The target is the mRNA-degrading endonuclease RelE of the RelBE toxin-antitoxin system, from Nocardiopsaceae.

Target sequence: MTIRSVLWTPEAQAVAQKLPRNLRKQVRESLAALATGPIPPDNASPDMGVPDAYHVITSERTMIVGVYENEVRVWVIRVNT

Starting antibody Fv, numbered sequentially along each chain: VH: EVQLVQSGAEVKKPGASVKVSCKASGYTFTTYNIYWVRQAPGQGLEWIGEIYPKLGVANFNEKFKSRATLTVDTSTSTAYLELSSLRSEDTAVYYCARAGPISYWGQGTLVTVSS VL: DIQMTQSPSSLSASVGDRVTITCKASQNVYPFLAWFQQKPGKAPKGLIYSATSLESGVPSRFSGSGSGTDFTLTISSLQPEDFATYYCQQSLDYPYTFGQGTKVEIK

Co-folded model of the target and the binder:
Amino acid sequence: MTIRSVLWTPEAQAVAQKLPRNLRKQVRESLAALATGPIPPDNASPDMGVPDAYHVITSERTMIVGVYENEVRVWVIRVNT
Amino acid sequence: EVQLVQSGAEVKKPGASVKVSCKASGYTFTTYNIYWVRQAPGQGLEWIGEIYPKLGVANFNEKFKSRATLTVDTSTSTAYLELSSLRSEDTAVYYCARAGPISYWGQGTLVTVSS
Amino acid sequence: DIQMTQSPSSLSASVGDRVTITCKASQNVYPFLAWFQQKPGKAPKGLIYSATSLESGVPSRFSGSGSGTDFTLTISSLQPEDFATYYCQQSLDYPYTFGQGTKVEIK
Repeated sequence: MTIRSVLWTPEAQAVAQKLPRNLRKQVRESLAALATGPIPPDNASPDMGVPDAYHVITSERTMIVGVYENEVRVWVIRVNT
Repeated sequence: EVQLVQSGAEVKKPGASVKVSCKASGYTFTTYNIYWVRQAPGQGLEWIGEIYPKLGVANFNEKFKSRATLTVDTSTSTAYLELSSLRSEDTAVYYCARAGPISYWGQGTLVTVSS
Repeated sequence: DIQMTQSPSSLSASVGDRVTITCKASQNVYPFLAWFQQKPGKAPKGLIYSATSLESGVPSRFSGSGSGTDFTLTISSLQPEDFATYYCQQSLDYPYTFGQGTKVEIK
């Protein structure tokens, strides 16, 4: 079993650090699932054009992530309003 | 072969609503987002929003959020855009498109709003 | 909103010319940048995805370059069928936005 490393853009990391506790928990759970889960990931949609990039969407927030063999890269986190 | 086929042209009066359909085929409908873009006559392209069919979750350009609704019917592989409180400036061709490295677009649906 | 500014708004060129269209984003959008071609009365057609990658079936005379905020679409040898309007689009953050378009006319 391979567990992928999680890497952050500085912009996404800054957003994550300021999230309310409940959203931080959601993000952590999503990333744990992405780090151990299949490619293509469950409950994620491919990006418009960037290969291996996916949108992980809930009613409360959207993440744009890259999912690679050994890495999950967090490009964007935004809170849905 | 991936195809997106849209409903036919509509003529509406100000204040009415329109619902445009986008039937997808040739791929697993629930896997990819559907985006909606419009183009007023002689103008550029404007993104309206997107919907993730697997979860039914939509995100909108704030400009349209109060008047636009995006839905899907997964049993028919069809996405819908409904735009309410129409104004003459909503006259445009409305396109659906599927996400992914290869872009697939519907043929467009002309919506004309005139008094 | 991320503003996308294309330059020029229109151009005229001869068959065989090298044509360059630029797109400037108000913030770093790399690699979430695409280029589209649109001919009158038709839906847009994707040319370039992920800033630099050519979509399948697109002629090799088209290329995309750039990163950060500055992006370029190049047509290395303009053909008569390349008469069209070209748009860049960012898909990094909502709302996704297009450049205003560049109309390419054949002299």

None of these binders was made or assayed; their structures and binding effects are all predictions.

## Round 1: V57 and F32

Heavy-chain V57→Q / light-chain F32→Y is predicted to diminish binding, so the starting design remains the current lead. Both substitutions add polarity, in CDR-H2 and CDR-L1 respectively, but neither design docks reliably enough for contacts to explain the difference.

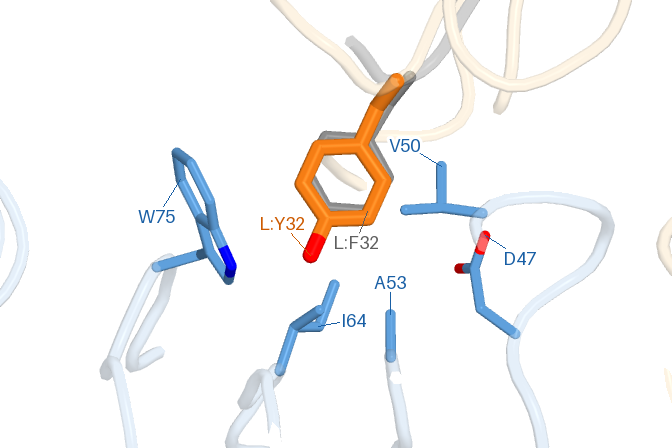
Light-chain F32→Y, with the old side chain gray, the new one orange, and target D47, V50, A53, I64 and W75 blue. In every panel, a dashed line is a polar contact in that particular model; the description keeps to bonds found in a majority of the models.

## Round 2: I34

Predicted affinity is higher with heavy-chain I34→M, which is carried forward. The antibody now takes a definite position on the target, although M34, in CDR-H1, makes no lasting contact. Its effect is probably indirect, perhaps through support of the loop.

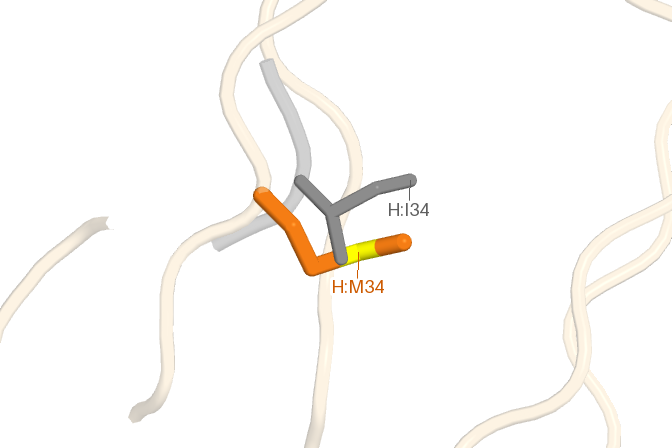
Heavy-chain I34→M, with no target residue near enough to show.

## Round 3: L55

Heavy-chain L55→D is predicted to diminish binding sharply and is discarded. This CDR-H2 leucine grazes target I57, whereas the aspartate variant has no dependable binding mode. A charge may be poorly tolerated beside that hydrophobic side chain.

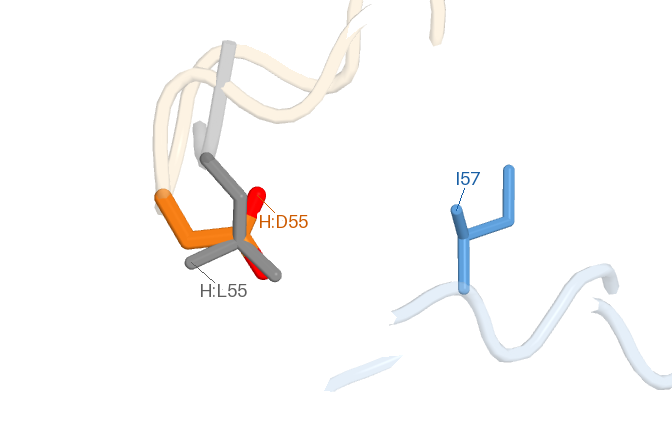
Heavy-chain L55→D beside target I57.

## Round 4: Y32 and F32

Heavy-chain Y32→R / light-chain F32→W leaves predicted affinity about the same, and the current lead stands. Arginine only brushes target P46, where tyrosine packed. Tryptophan keeps phenylalanine's contacts with target D47, V50, I64 and W75 and adds a hydrogen bond to D47. The antibody shifts, exchanging hydrogen bonds to target S45 for others to the backbone of P46 and G49, so gains and losses may cancel.

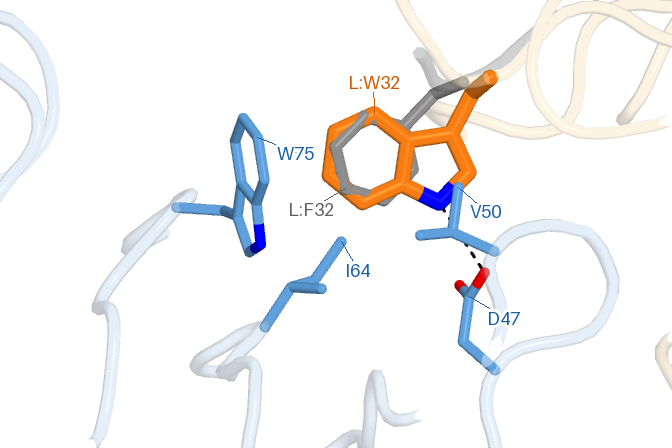
Light-chain F32→W among target D47, V50, I64 and W75.

## Round 5: K54

Predicted binding hardly changes with heavy-chain K54→H, which is not kept. Lysine hydrogen-bonds to target N43, while histidine merely skims N43 and S45. Backbone-mediated bonds to target S45 and D47 also disappear, perhaps offset by new contacts between heavy-chain Y52 and target H55.

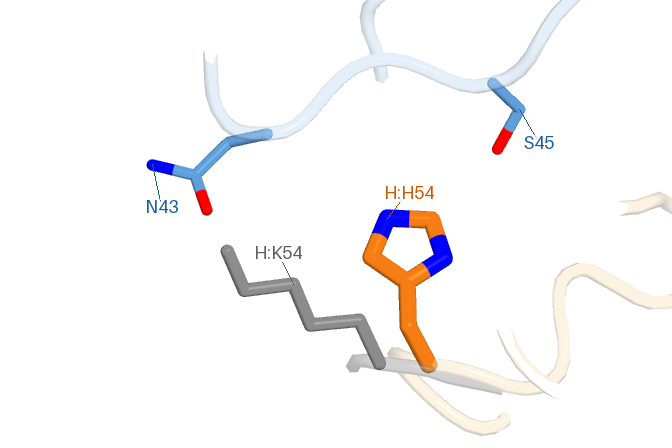
Heavy-chain K54→H near target N43 and S45.

## Round 6: T31, S50 and D93

Heavy-chain T31→K / light-chain S50→G / light-chain D93→N is predicted to boost binding greatly, and all three enter the current lead. Light-chain G50, in CDR-L2, forms a backbone-to-backbone hydrogen bond with target G49, which serine only grazed. Removing the side chain may let the loops approach.

The other changes give up contacts: heavy-chain K31 loses threonine's backbone bond to target S45, and light-chain N93 loses the salt bridge to target R78. The new bond is a plausible contributor, but no substitution can be credited alone.

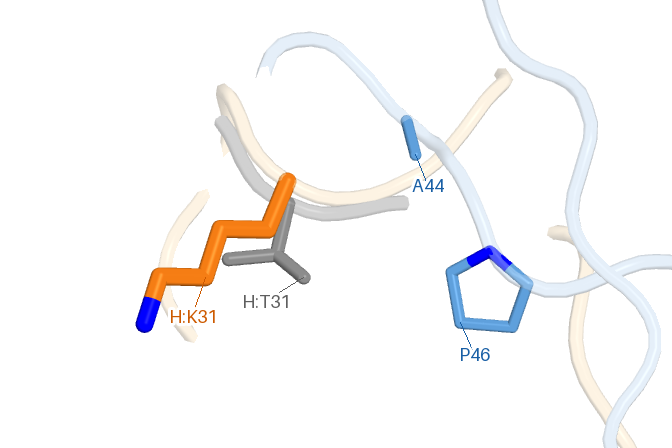
Heavy-chain T31→K beside target A44 and P46.

## Round 7: P53, V57 and Y94

With heavy-chain P53→I / heavy-chain V57→I / light-chain Y94→P, predicted affinity is far lower, and the set is dropped. Heavy-chain position 53 still lacks a steady contact, the isoleucine at 57 reaches target T58 as well as I57, and light-chain P94 still lies against target R78. These contacts hardly explain the loss. Removing one proline and adding another may reshape the loops, consistent with lost packing at target N43 and S45.

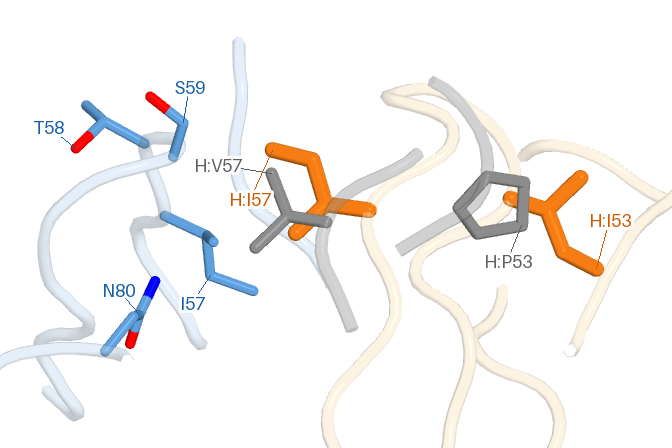
Heavy-chain V57→I / P53→I with target I57, T58, S59 and N80.

## Round 8: K54 and Y30

Heavy-chain K54→Y / light-chain Y30→G is predicted to diminish binding and is set aside. The new tyrosine loses lysine's hydrogen bond to target N43, and glycine removes a glancing contact with target W75. Heavy-chain Y52 and L55 also lose packing against target N43 and I57 respectively, suggesting a loosened CDR-H2.

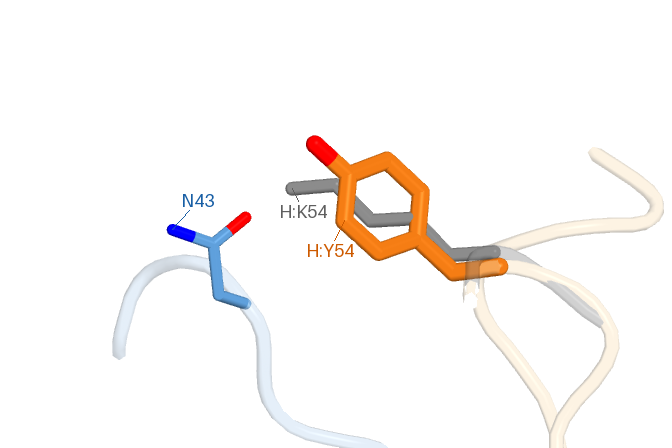
Heavy-chain K54→Y next to target N43.

## Round 9: Y52

Predicted affinity is much lower after heavy-chain Y52→I, so tyrosine stays. It lies across target N43, A44, S45 and I57 and hydrogen-bonds to the A44 backbone. Isoleucine offers neither a broad ring nor a hydroxyl, which probably explains why the antibody can no longer be placed reliably.

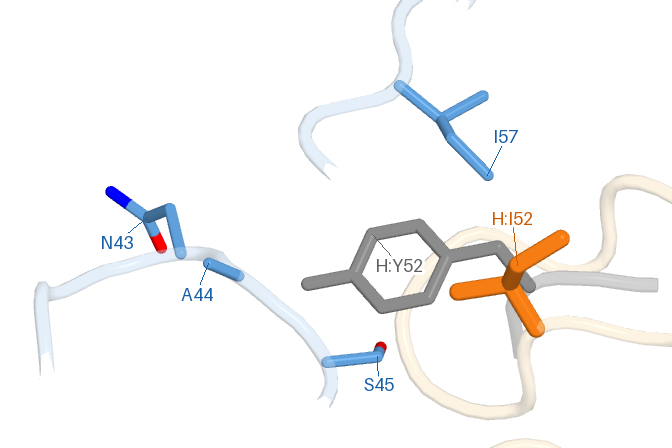
Heavy-chain Y52→I with target N43, A44, S45 and I57.

## Round 10: Y35, L55 and F32

Heavy-chain Y35→M / heavy-chain L55→P / light-chain F32→I is predicted to diminish binding severely and is rejected. In the current lead, the tyrosine meets target M48, the leucine meets I57, and the phenylalanine rests against D47, V50, I64 and W75. The variant has no well-defined binding mode. Disturbing three largely hydrophobic contacts together is a likely cause, though their shares cannot be separated.

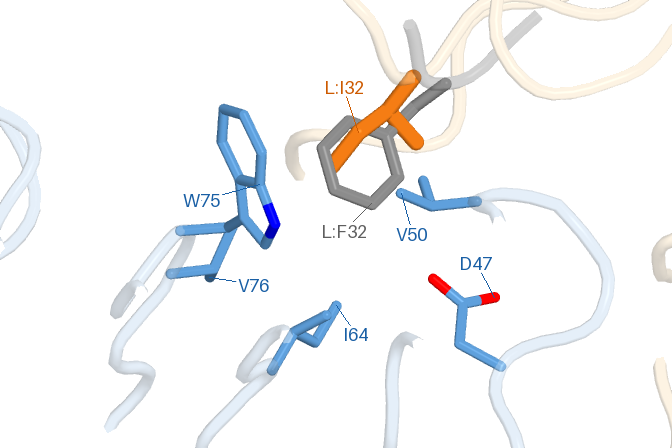
Light-chain F32→I among target D47, V50, I64, W75 and V76.

## Round 11: K54 revisited

Heavy-chain K54→H, now on the lead from round 6, gives lower predicted affinity and is not adopted. Histidine again forfeits the hydrogen bond to target N43, this time settling against target I57. Heavy-chain Y52 gains target H55 but loses N43, and heavy-chain N33 loses its hold on target S45. The contrast with round 5 suggests that a substitution's cost depends on the surrounding sequence.

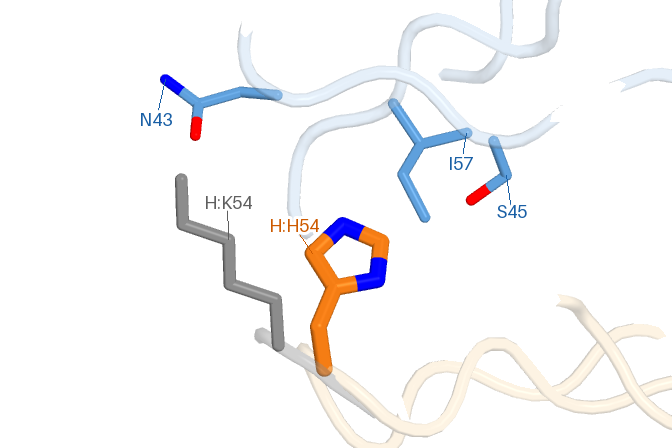
Heavy-chain K54→H with target N43, S45 and I57.

## Round 12: E55

Light-chain E55→Q is predicted to boost binding and joins the current lead. Neither residue at this CDR-L2 position contacts the target steadily, but light-chain Y49 moves its packing from target P51 to M48. Removing the charge may help indirectly, by adjusting nearby side chains.

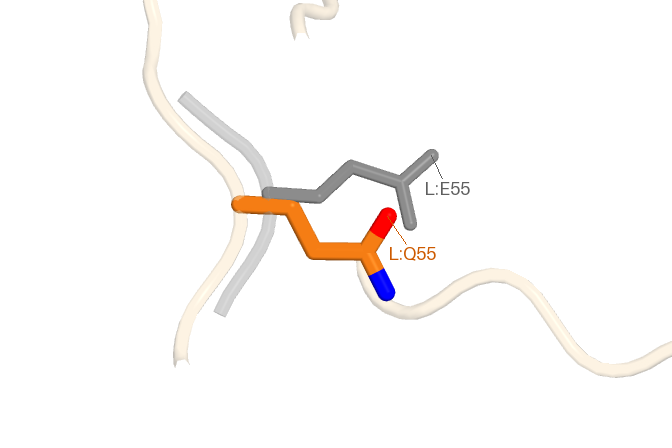
Light-chain E55→Q, with no target residue close enough to draw.

## Round 13: Y52, L55 and Y94

For heavy-chain Y52→F / heavy-chain L55→K / light-chain Y94→F, predicted affinity is far lower, and the current lead is unchanged. Both phenylalanines retain some packing, but without hydroxyls they lose the hydrogen bonds to the target A44 backbone and R78. Heavy-chain F52 also loses target I57, and K55 leaves I57 and T58 for N43. The missing bonds and the uncovered hydrophobic surface may both contribute.

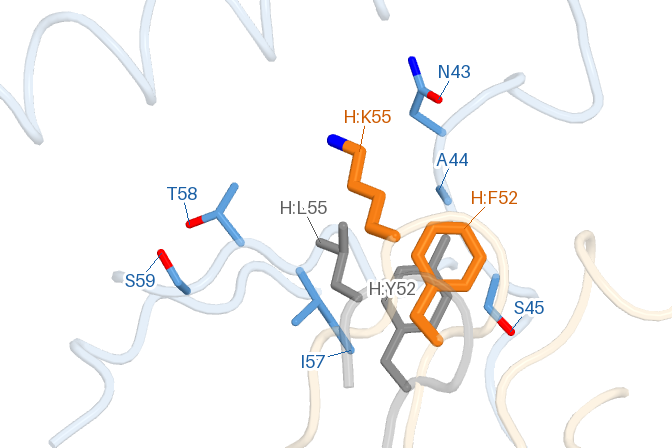
Heavy-chain Y52→F / L55→K with target N43, A44, S45, I57, T58 and S59.

## Round 14: Y35 and Y94

Heavy-chain Y35→K / light-chain Y94→W has little net effect on predicted binding, and neither is retained. Lysine scarcely reaches target M48, against which tyrosine packed. Tryptophan loses the hydrogen bond to target R78 but spreads over T62, R78, N80 and T81, a wider contact that may compensate.

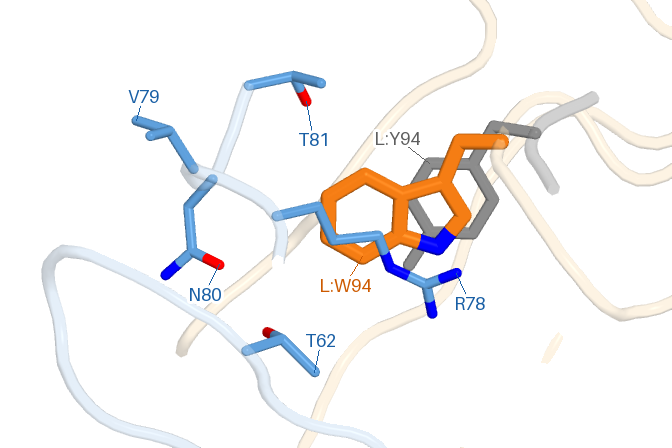
Light-chain Y94→W with target T62, R78, V79, N80 and T81.

## Round 15: E50 and I102

Predicted affinity is higher with heavy-chain E50→D / I102→L, and both are kept. The shorter aspartate gives up faint contacts with target H55 and R78. In CDR-H3, leucine makes a backbone-to-backbone hydrogen bond with target M48, where isoleucine had no stable contact. Losing the β-branch may ease that backbone into position, although the two substitutions are not examined separately.

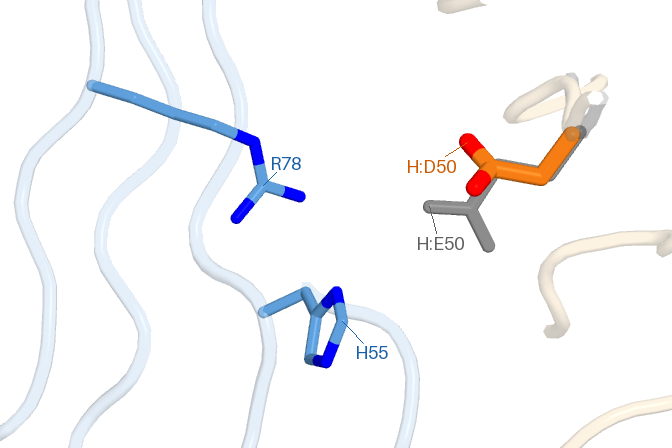
Heavy-chain E50→D near target H55 and R78.

## What the predictions favor

The best design carries heavy-chain T31→K / I34→M / E50→D / I102→L and light-chain S50→G / E55→Q / D93→N. Its predicted affinity is far higher than the starting design's, and its interface is modelled with confidence.

Final sequence: VH: EVQLVQSGAEVKKPGASVKVSCKASGYTFTKYNMYWVRQAPGQGLEWIGDIYPKLGVANFNEKFKSRATLTVDTSTSTAYLELSSLRSEDTAVYYCARAGPLSYWGQGTLVTVSS VL: DIQMTQSPSSLSASVGDRVTITCKASQNVYPFLAWFQQKPGKAPKGLIYGATSLQSGVPSRFSGSGSGTDFTLTISSLQPEDFATYYCQQSLNYPYTFGQGTKVEIK

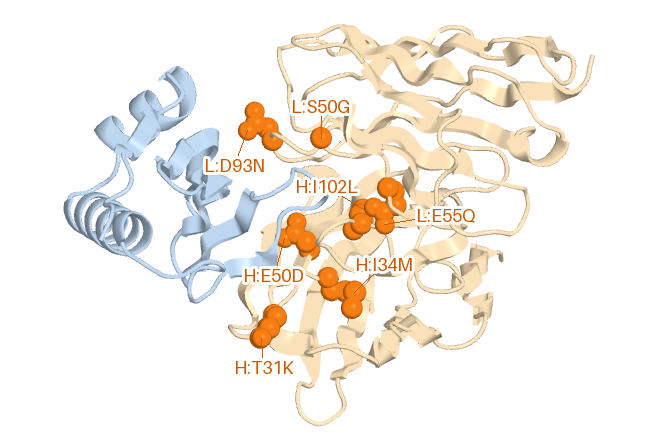
The whole final complex, with the target pale blue, the binder pale orange and side chains that differ from the start as orange spheres.

The predictions favor a binder that follows target residues 43–50 closely. Heavy-chain N33, G100 and L102 use their backbones to hydrogen-bond to target S45, D47 and M48, while heavy-chain Y35 and light-chain S91 and Y96 surround the M48 side chain. Tyrosine is preferred at heavy-chain 52, where it combines packing with a bond to target A44, and lysine at 54 reaches target N43.

Around this segment, the models favor aliphatic side chains at heavy-chain 55 and 57 against target I57, and an aromatic ring at light-chain 32 against target V50, I64 and W75. Target R78 is met by tyrosines at light-chain 94 and 96; tryptophan appears tolerable at 94, and the salt bridge from light-chain 93 seems dispensable. Heavy-chain M34 and light-chain Q55 are favored without steady contacts of their own.

The predictions argue against a charge at heavy-chain 55, loss of the ring at 52, and replacement of the lysine at 54. Adding or removing prolines in the contacting loops also looks unfavorable, though that evidence comes only from combined substitutions.